User: Which surface of the alpha-fimbriae major subunit from Enterobacterales does this 74-residue minibinder cover?

Target sequence: MKSTIMKNVTGLLVLASAVQPFASQAGEASATVTITATVDATVALDVAKTFDLKNKKDVQTLDIKTTSNGTKVKLEVSQAEAADDHIVLSAGEGKDKLTMNVKATLGTSTEKFKSGTLSIEVPAATTQQTTKLNLTALPTATQVAGKYSGTITVKASTM

Starting binder sequence: SEEEEKENKRLIEDFWDAMEEASLKGVDAIKRVGARNIADAKKKGVPPEVLEKMAIIADVFAEYQKKKEAAAAQ

Model: It covers a patch of loops and strands. One target loop presents Lys57, Asp58 and Val59, another presents Leu138 and Pro139, and strand residues Lys103, Asn134 and Thr136 fill out the site. The binder meets them with its first and third helices. All structures and outcomes here are computed, not measured, with each effect judged by comparing predicted interfaces.

User: What happens with glutamate in place of the binder's Tyr64?

Model: This mutation is predicted to boost binding, and it gives us the working design. On the third helix, tyrosine rests against the target's Pro139 and hydrogen-bonds to its backbone. Glutamate instead lies against Lys103 and Leu138 and forms a salt bridge with Lys103, which probably outweighs its closeness to the negative Asp85. Nearby packing shifts too: the binder's Val60 and Phe61 leave Pro139, Phe61 meets Leu138, and Trp16 reaches both.

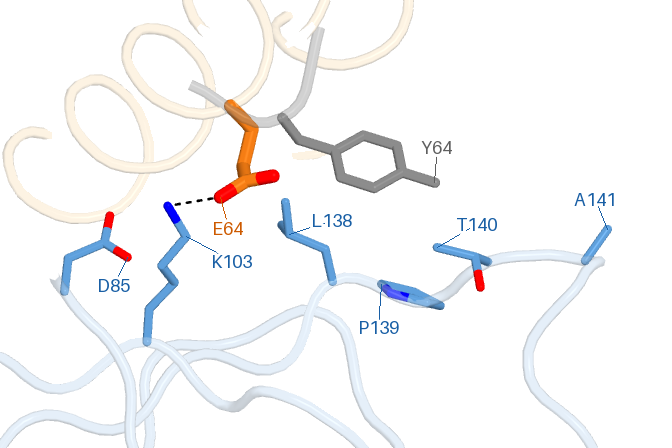
Glutamate (orange) in place of Tyr64 (gray), with target residues in blue, including Asp85, Lys103, Leu138 and Pro139. The close-ups each come from a single predicted structure, whose polar contacts are dashed; a bond that most other predictions lack is treated as absent in the text.

User: And asparagine in place of Lys44?

Model: The design ranks about the same, so Lys44 stays. Neither side chain at this second-helix position makes steady contact with the target, which likely explains why removing the charge matters so little.

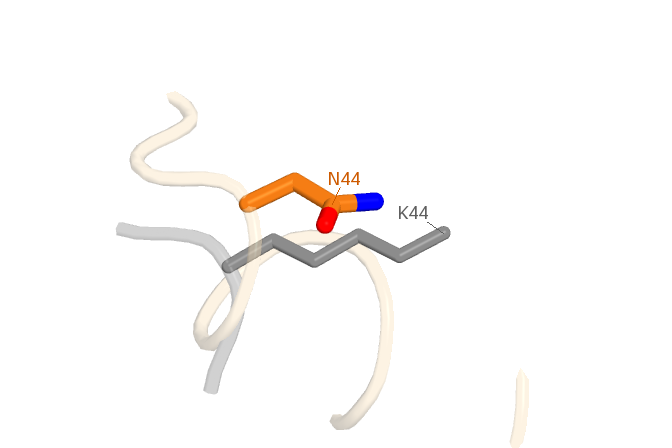
Asparagine in place of Lys44, with no target residue near enough to show.

User: What about glutamine in place of Lys9?

Model: It ranks far better and joins Glu64 in the working design. Neither residue has a lasting target contact from this spot on the first helix. Elsewhere, the binder's Glu64 stops packing against the target's Lys103 and is no longer close to Asp85, while keeping its salt bridge. That may ease some repulsion, but the contacts don't really explain so large a gain.

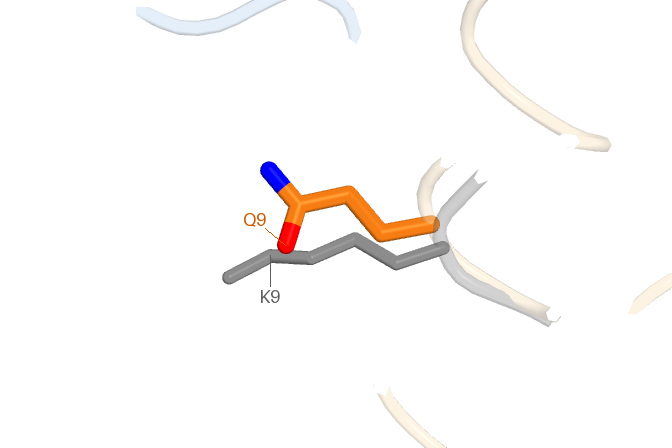
Glutamine in place of Lys9, with no target residue within drawing distance.

User: How does leucine in place of Glu20 fare?

Model: It is predicted to diminish binding sharply. Glu20, on the first helix, forms a salt bridge with the target's Lys57, whereas with leucine the binder cannot be placed reliably. A greasy side chain may be ill suited to this charged spot, though there is no trustworthy structure to check.

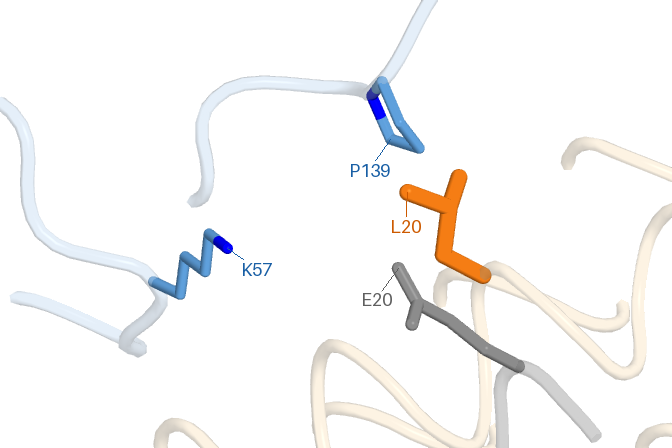
Leucine in place of Glu20, beside the target's Lys57 and Pro139.

User: What does arginine in place of Glu64 do?

Model: That design ranks far worse. Glutamate pairs with the target's Lys103 and packs against Leu138, while arginine only grazes Leu138 and Pro139. The binder's Lys67 is no longer near the like-charged Lys103, but any relief seems small beside losing the salt bridge and putting a positive charge in its place.

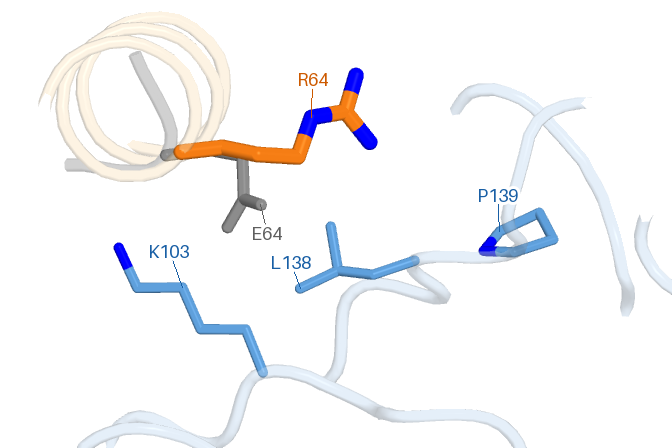
Arginine in place of Glu64, near the target's Lys103, Leu138 and Pro139.

User: And glutamine in place of Glu20?

Model: Predicted binding is greatly diminished, and the binder's position is again uncertain. Glutamine keeps glutamate's shape and remains polar, but cannot form the salt bridge with the target's Lys57. Taken with leucine, this suggests that the negative charge matters here, whether through that pairing or a broader attraction to the target.

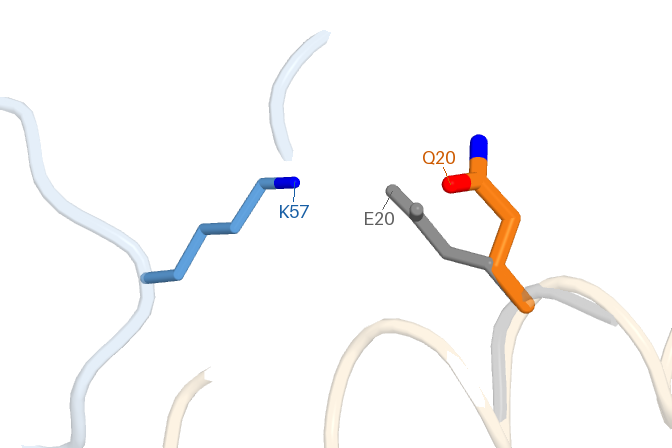
Glutamine in place of Glu20, overlaid on the earlier design's pose beside the target's Lys57.

User: How about valine in place of Glu52?

Model: The result ranks worse. From the third helix, Glu52 makes a salt bridge with Lys132 on a target strand, while short, uncharged valine finds no regular partner. The binder's Glu64 also comes near the target's Asp85 again. The lost pairing is the simplest explanation.

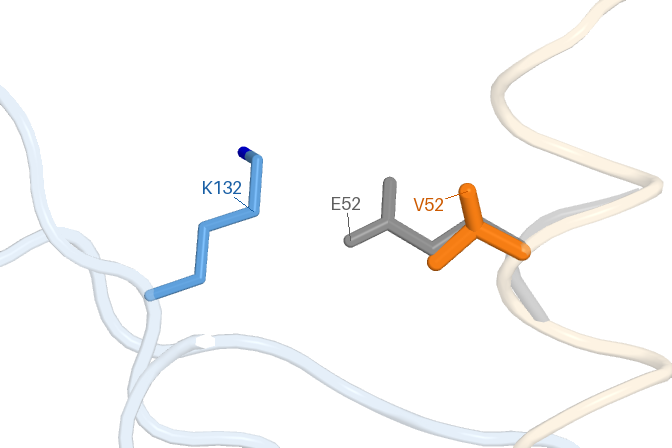
Valine in place of Glu52, with the target's Lys132.

User: What of glutamine in place of Glu63?

Model: The ranking is essentially unchanged, and Glu63 is kept. This third-helix glutamate pairs with the target's Lys112 but also sits near the negative Asp84. Glutamine merely brushes Asp85. It gives up an attraction and a repulsion together, and the two may roughly cancel.

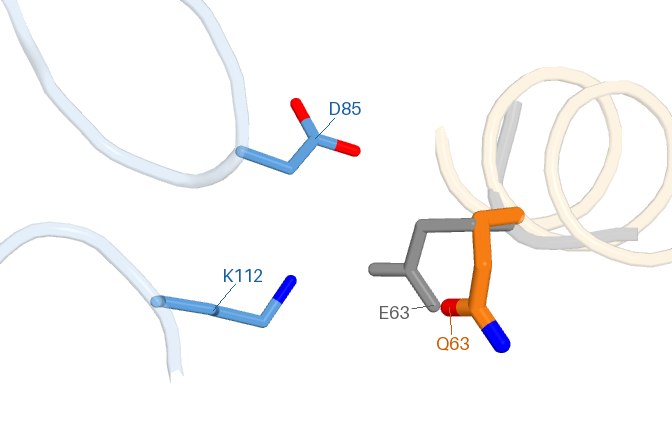
Glutamine in place of Glu63, near the target's Asp85 and Lys112.

User: What comes of histidine in place of Glu64?

Model: Histidine is predicted to diminish binding. It packs against the target's Leu138, as glutamate does, but makes no salt bridge with Lys103. Packing alone appears to supply only part of what this position can offer.

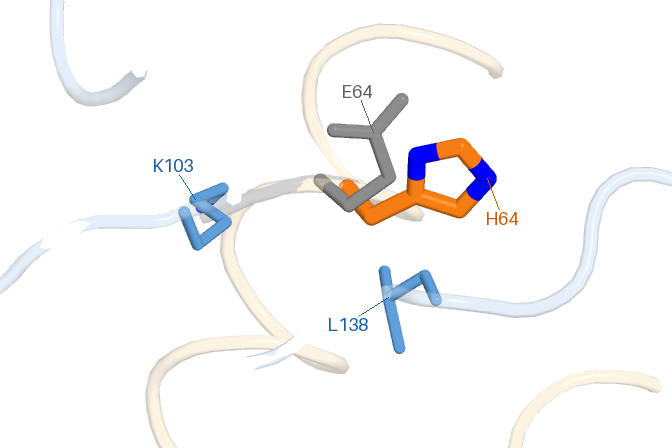
Histidine in place of Glu64, with the target's Lys103 and Leu138.

User: And tryptophan in place of Ile12?

Model: It ranks far worse. Ile12 leans from the first helix onto the target's Asp58, and with tryptophan no dependable arrangement of the complex emerges. The broad, rigid ring may be too bulky to fit against that loop.

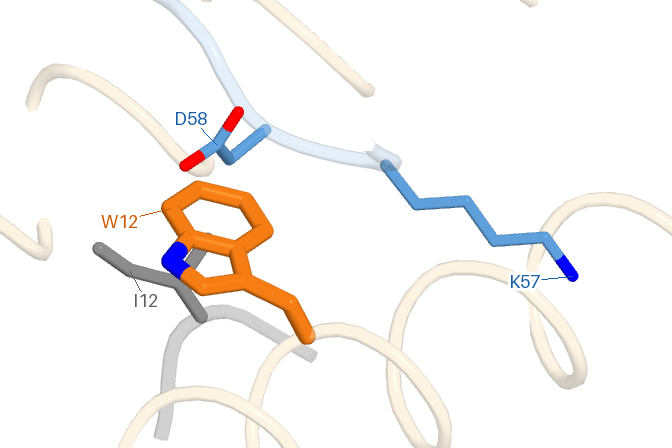
Tryptophan in place of Ile12, beside the target's Lys57 and Asp58.

User: What happens with glutamate in place of Trp16?

Model: This mutation is predicted to diminish binding severely. Trp16, on the first helix, spans the site, touching the target's Lys57 and Asp58 on one side and Thr136, Leu138 and Pro139 on the other. Glutamate leaves the binding mode unresolved. Presumably a small charged side chain cannot replace a ring that covers so much surface.

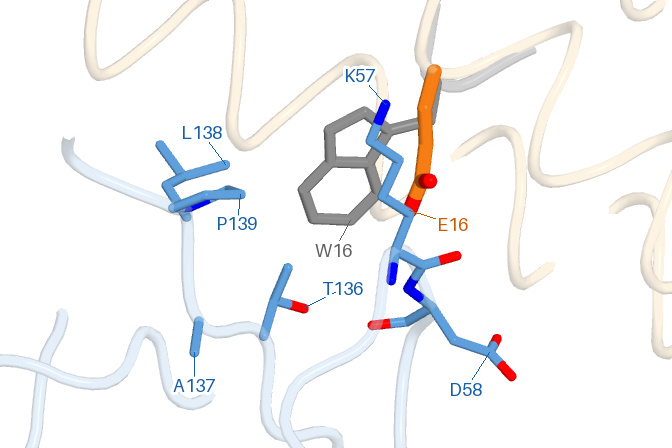
Glutamate in place of Trp16, overlaid on the earlier design's pose among target residues including Lys57, Asp58, Thr136, Leu138 and Pro139.

User: How does lysine in place of Ile12 compare?

Model: It ranks worse than the working design. Lysine keeps isoleucine's packing against the target's Asp58 and adds a salt bridge to it. However, the binder's Lys53 loses its own bridge to Asp58, Glu20 loses its bridge to the target's Lys57, and Glu64 ends up near Asp85. The new lysine seems to compete for a partner that is already taken.

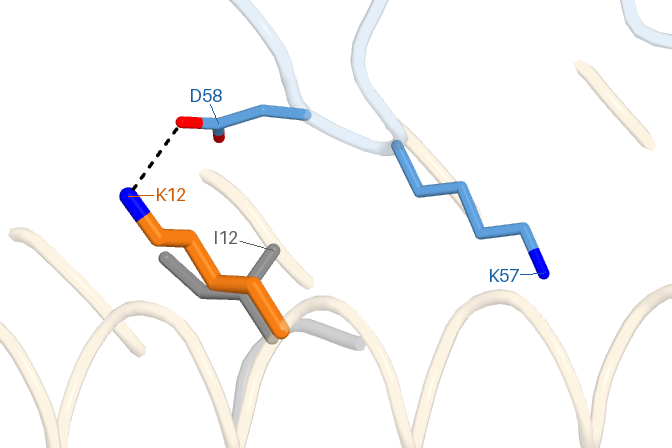
Lysine in place of Ile12, next to the target's Lys57 and Asp58.

User: What about methionine in place of Glu64?

Model: The design ranks much worse. Methionine cannot pair with the target's Lys103 and, although hydrophobic, hardly reaches Leu138. The binder's Phe61 also loses Leu138, and its Lys67 comes near the target's positive Lys112. Losing both charge pairing and packing may explain why it fares worse than histidine.

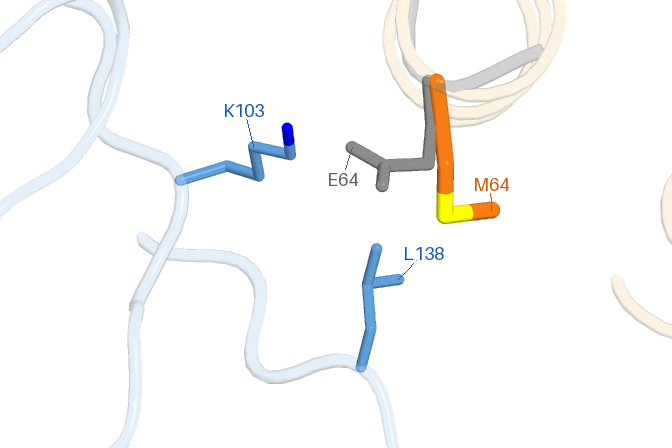
Methionine in place of Glu64, near the target's Lys103 and Leu138.

User: And phenylalanine in place of Val60?

Model: Predicted binding is strongly diminished. Val60, on the third helix, nestles against the target's Lys103, Thr136 and Leu138. With phenylalanine, the prediction cannot settle where the binder sits. Both are hydrophobic, so size is the likely problem: a ring could push the helix off the target.

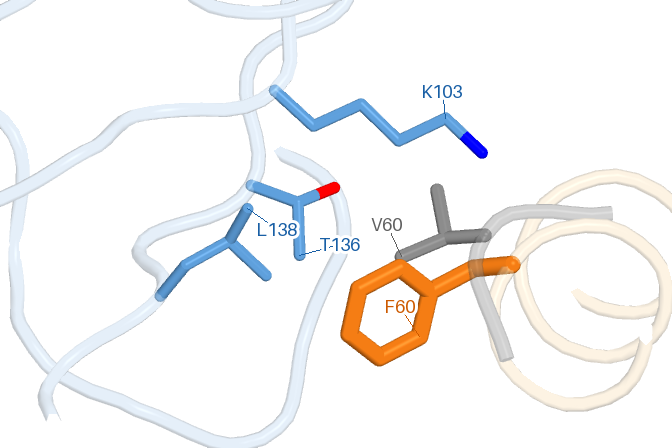
Phenylalanine in place of Val60, among the target's Lys103, Thr136 and Leu138.

User: What does leucine in place of the binder's Ile57 do?

Model: It is predicted to boost binding, and the working design now carries Gln9, Leu57 and Glu64. Both side chains pack from the third helix against the target's Val59. Elsewhere, the binder's Gln9 gains a hydrogen bond to the backbone of the target's Lys57, while Glu20 loses its salt bridge to that lysine. Leucine's different branching may let the helices settle more favorably. That particular bridge also looks dispensable here, so it may not be the whole reason Glu20 matters.

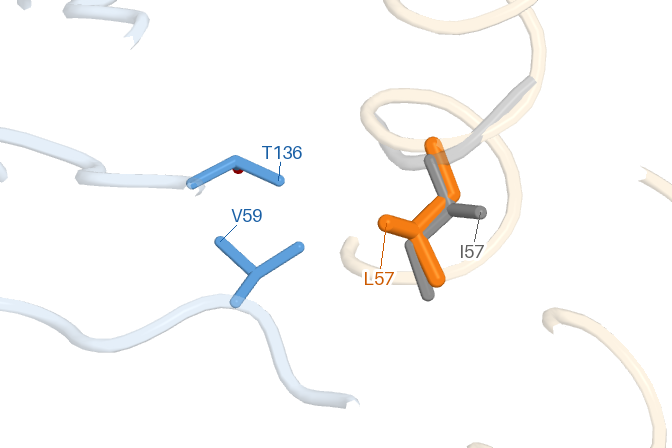
Leucine in place of Ile57, with the target's Val59 and Thr136.

User: How does glutamine in place of Glu64 turn out?

Model: It ranks worse. Glutamine preserves the packing against the target's Leu138 but loses the salt bridge with Lys103. Because the two side chains are nearly the same shape, this is the clearest sign that the charge itself helps.

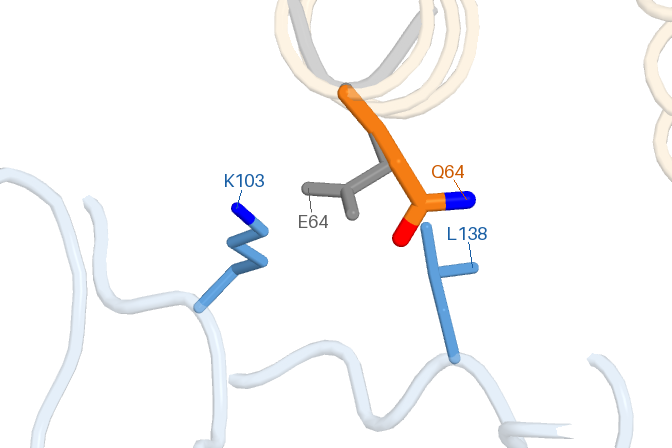
Glutamine in place of Glu64, beside the target's Lys103 and Leu138.

User: And histidine in place of Lys53?

Model: That mutation is predicted to diminish binding greatly. From the third helix, Lys53 forms a salt bridge with the target's Asp58, hydrogen-bonds to the backbone of Val59 and packs against that valine. Histidine yields no credible placement of the binder, probably because it is shorter and mostly uncharged.

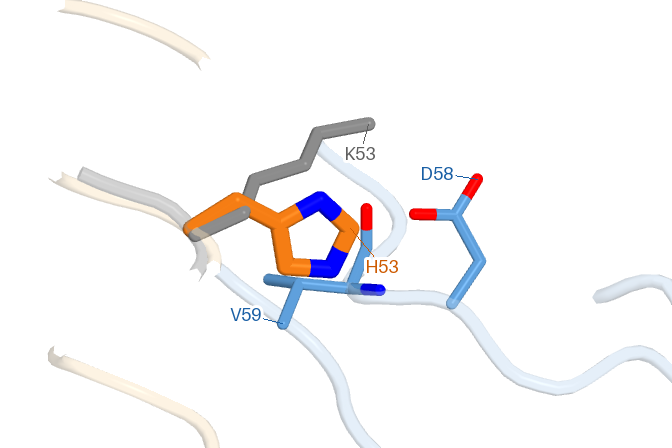
Histidine in place of Lys53, overlaid on the earlier design's pose by the target's Asp58 and Val59.

User: What about valine in place of Lys53?

Model: This design also ranks far worse, with its position on the target in doubt. Valine offers hydrophobic surface, but its side chain can neither pair with the target's Asp58 nor donate a hydrogen bond to Val59. Both replacements suggest a need for lysine's long reach and positive tip.

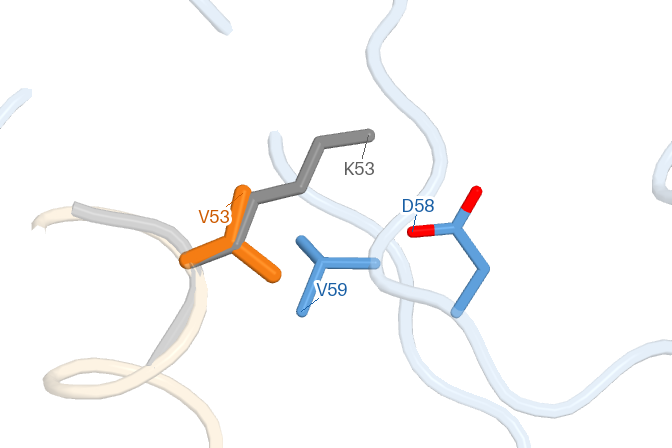
Valine in place of Lys53, overlaid on the earlier design's pose near the target's Asp58 and Val59.

User: What happens with isoleucine in place of Phe61?

Model: Isoleucine is predicted to diminish binding. Phe61 packs from the third helix against the target's Leu138, which the smaller side chain only skims. The binder's Glu20 regains its salt bridge with the target's Lys57, but that apparently fails to make up for the lost packing.

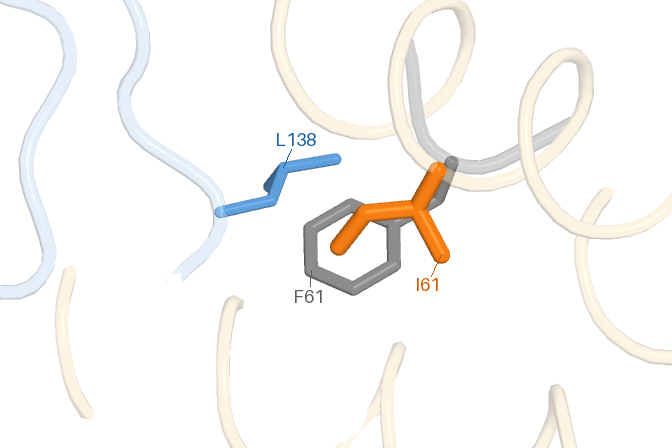
Isoleucine in place of Phe61, with the target's Leu138.

User: Which design comes out best overall?

Model: The one with glutamine in place of Lys9, leucine in place of Ile57 and glutamate in place of Tyr64. It ranks far better than the start, and its interface is predicted with confidence.

Final binder sequence: SEEEEKENQRLIEDFWDAMEEASLKGVDAIKRVGARNIADAKKKGVPPEVLEKMAILADVFAEEQKKKEAAAAQ

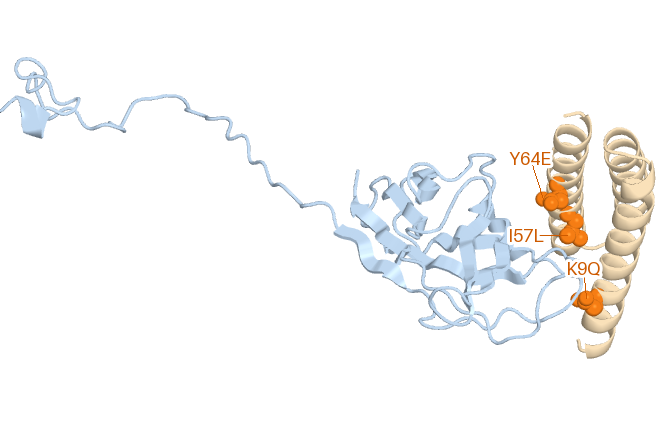
The whole final complex, with the target pale blue, the binder pale orange and the side chains that differ from the start as orange spheres.

User: So what does this target want from a binder?

Model: The predictions favor a closely fitted hydrophobic center. The binder's Trp16 bridges the two target loops, Phe61 covers Leu138, and compact Val60 fits against Lys103 and Leu138. Leu57 and Ile56 rest on the target's Val59, and Ile12 on Asp58.

Around that center, they favor matched charges: the binder's Lys53 with the target's Asp58, Glu64 with Lys103, and Glu52 with Lys132. Glutamate is preferred at binder position 20, even without a steady salt bridge, and glutamine at position 9, where it ultimately reaches the backbone of the target's Lys57. The binder's Asp17 and Lys67 also form salt bridges, but their importance is untested. Positions 44 and 63 each tolerate the neutral replacement tried.

The predictions argue against large rings at binder positions 12 and 60, smaller side chains at 16 and 61, a competing lysine at 12, and removing the charge at 20, 52, 53 or 64.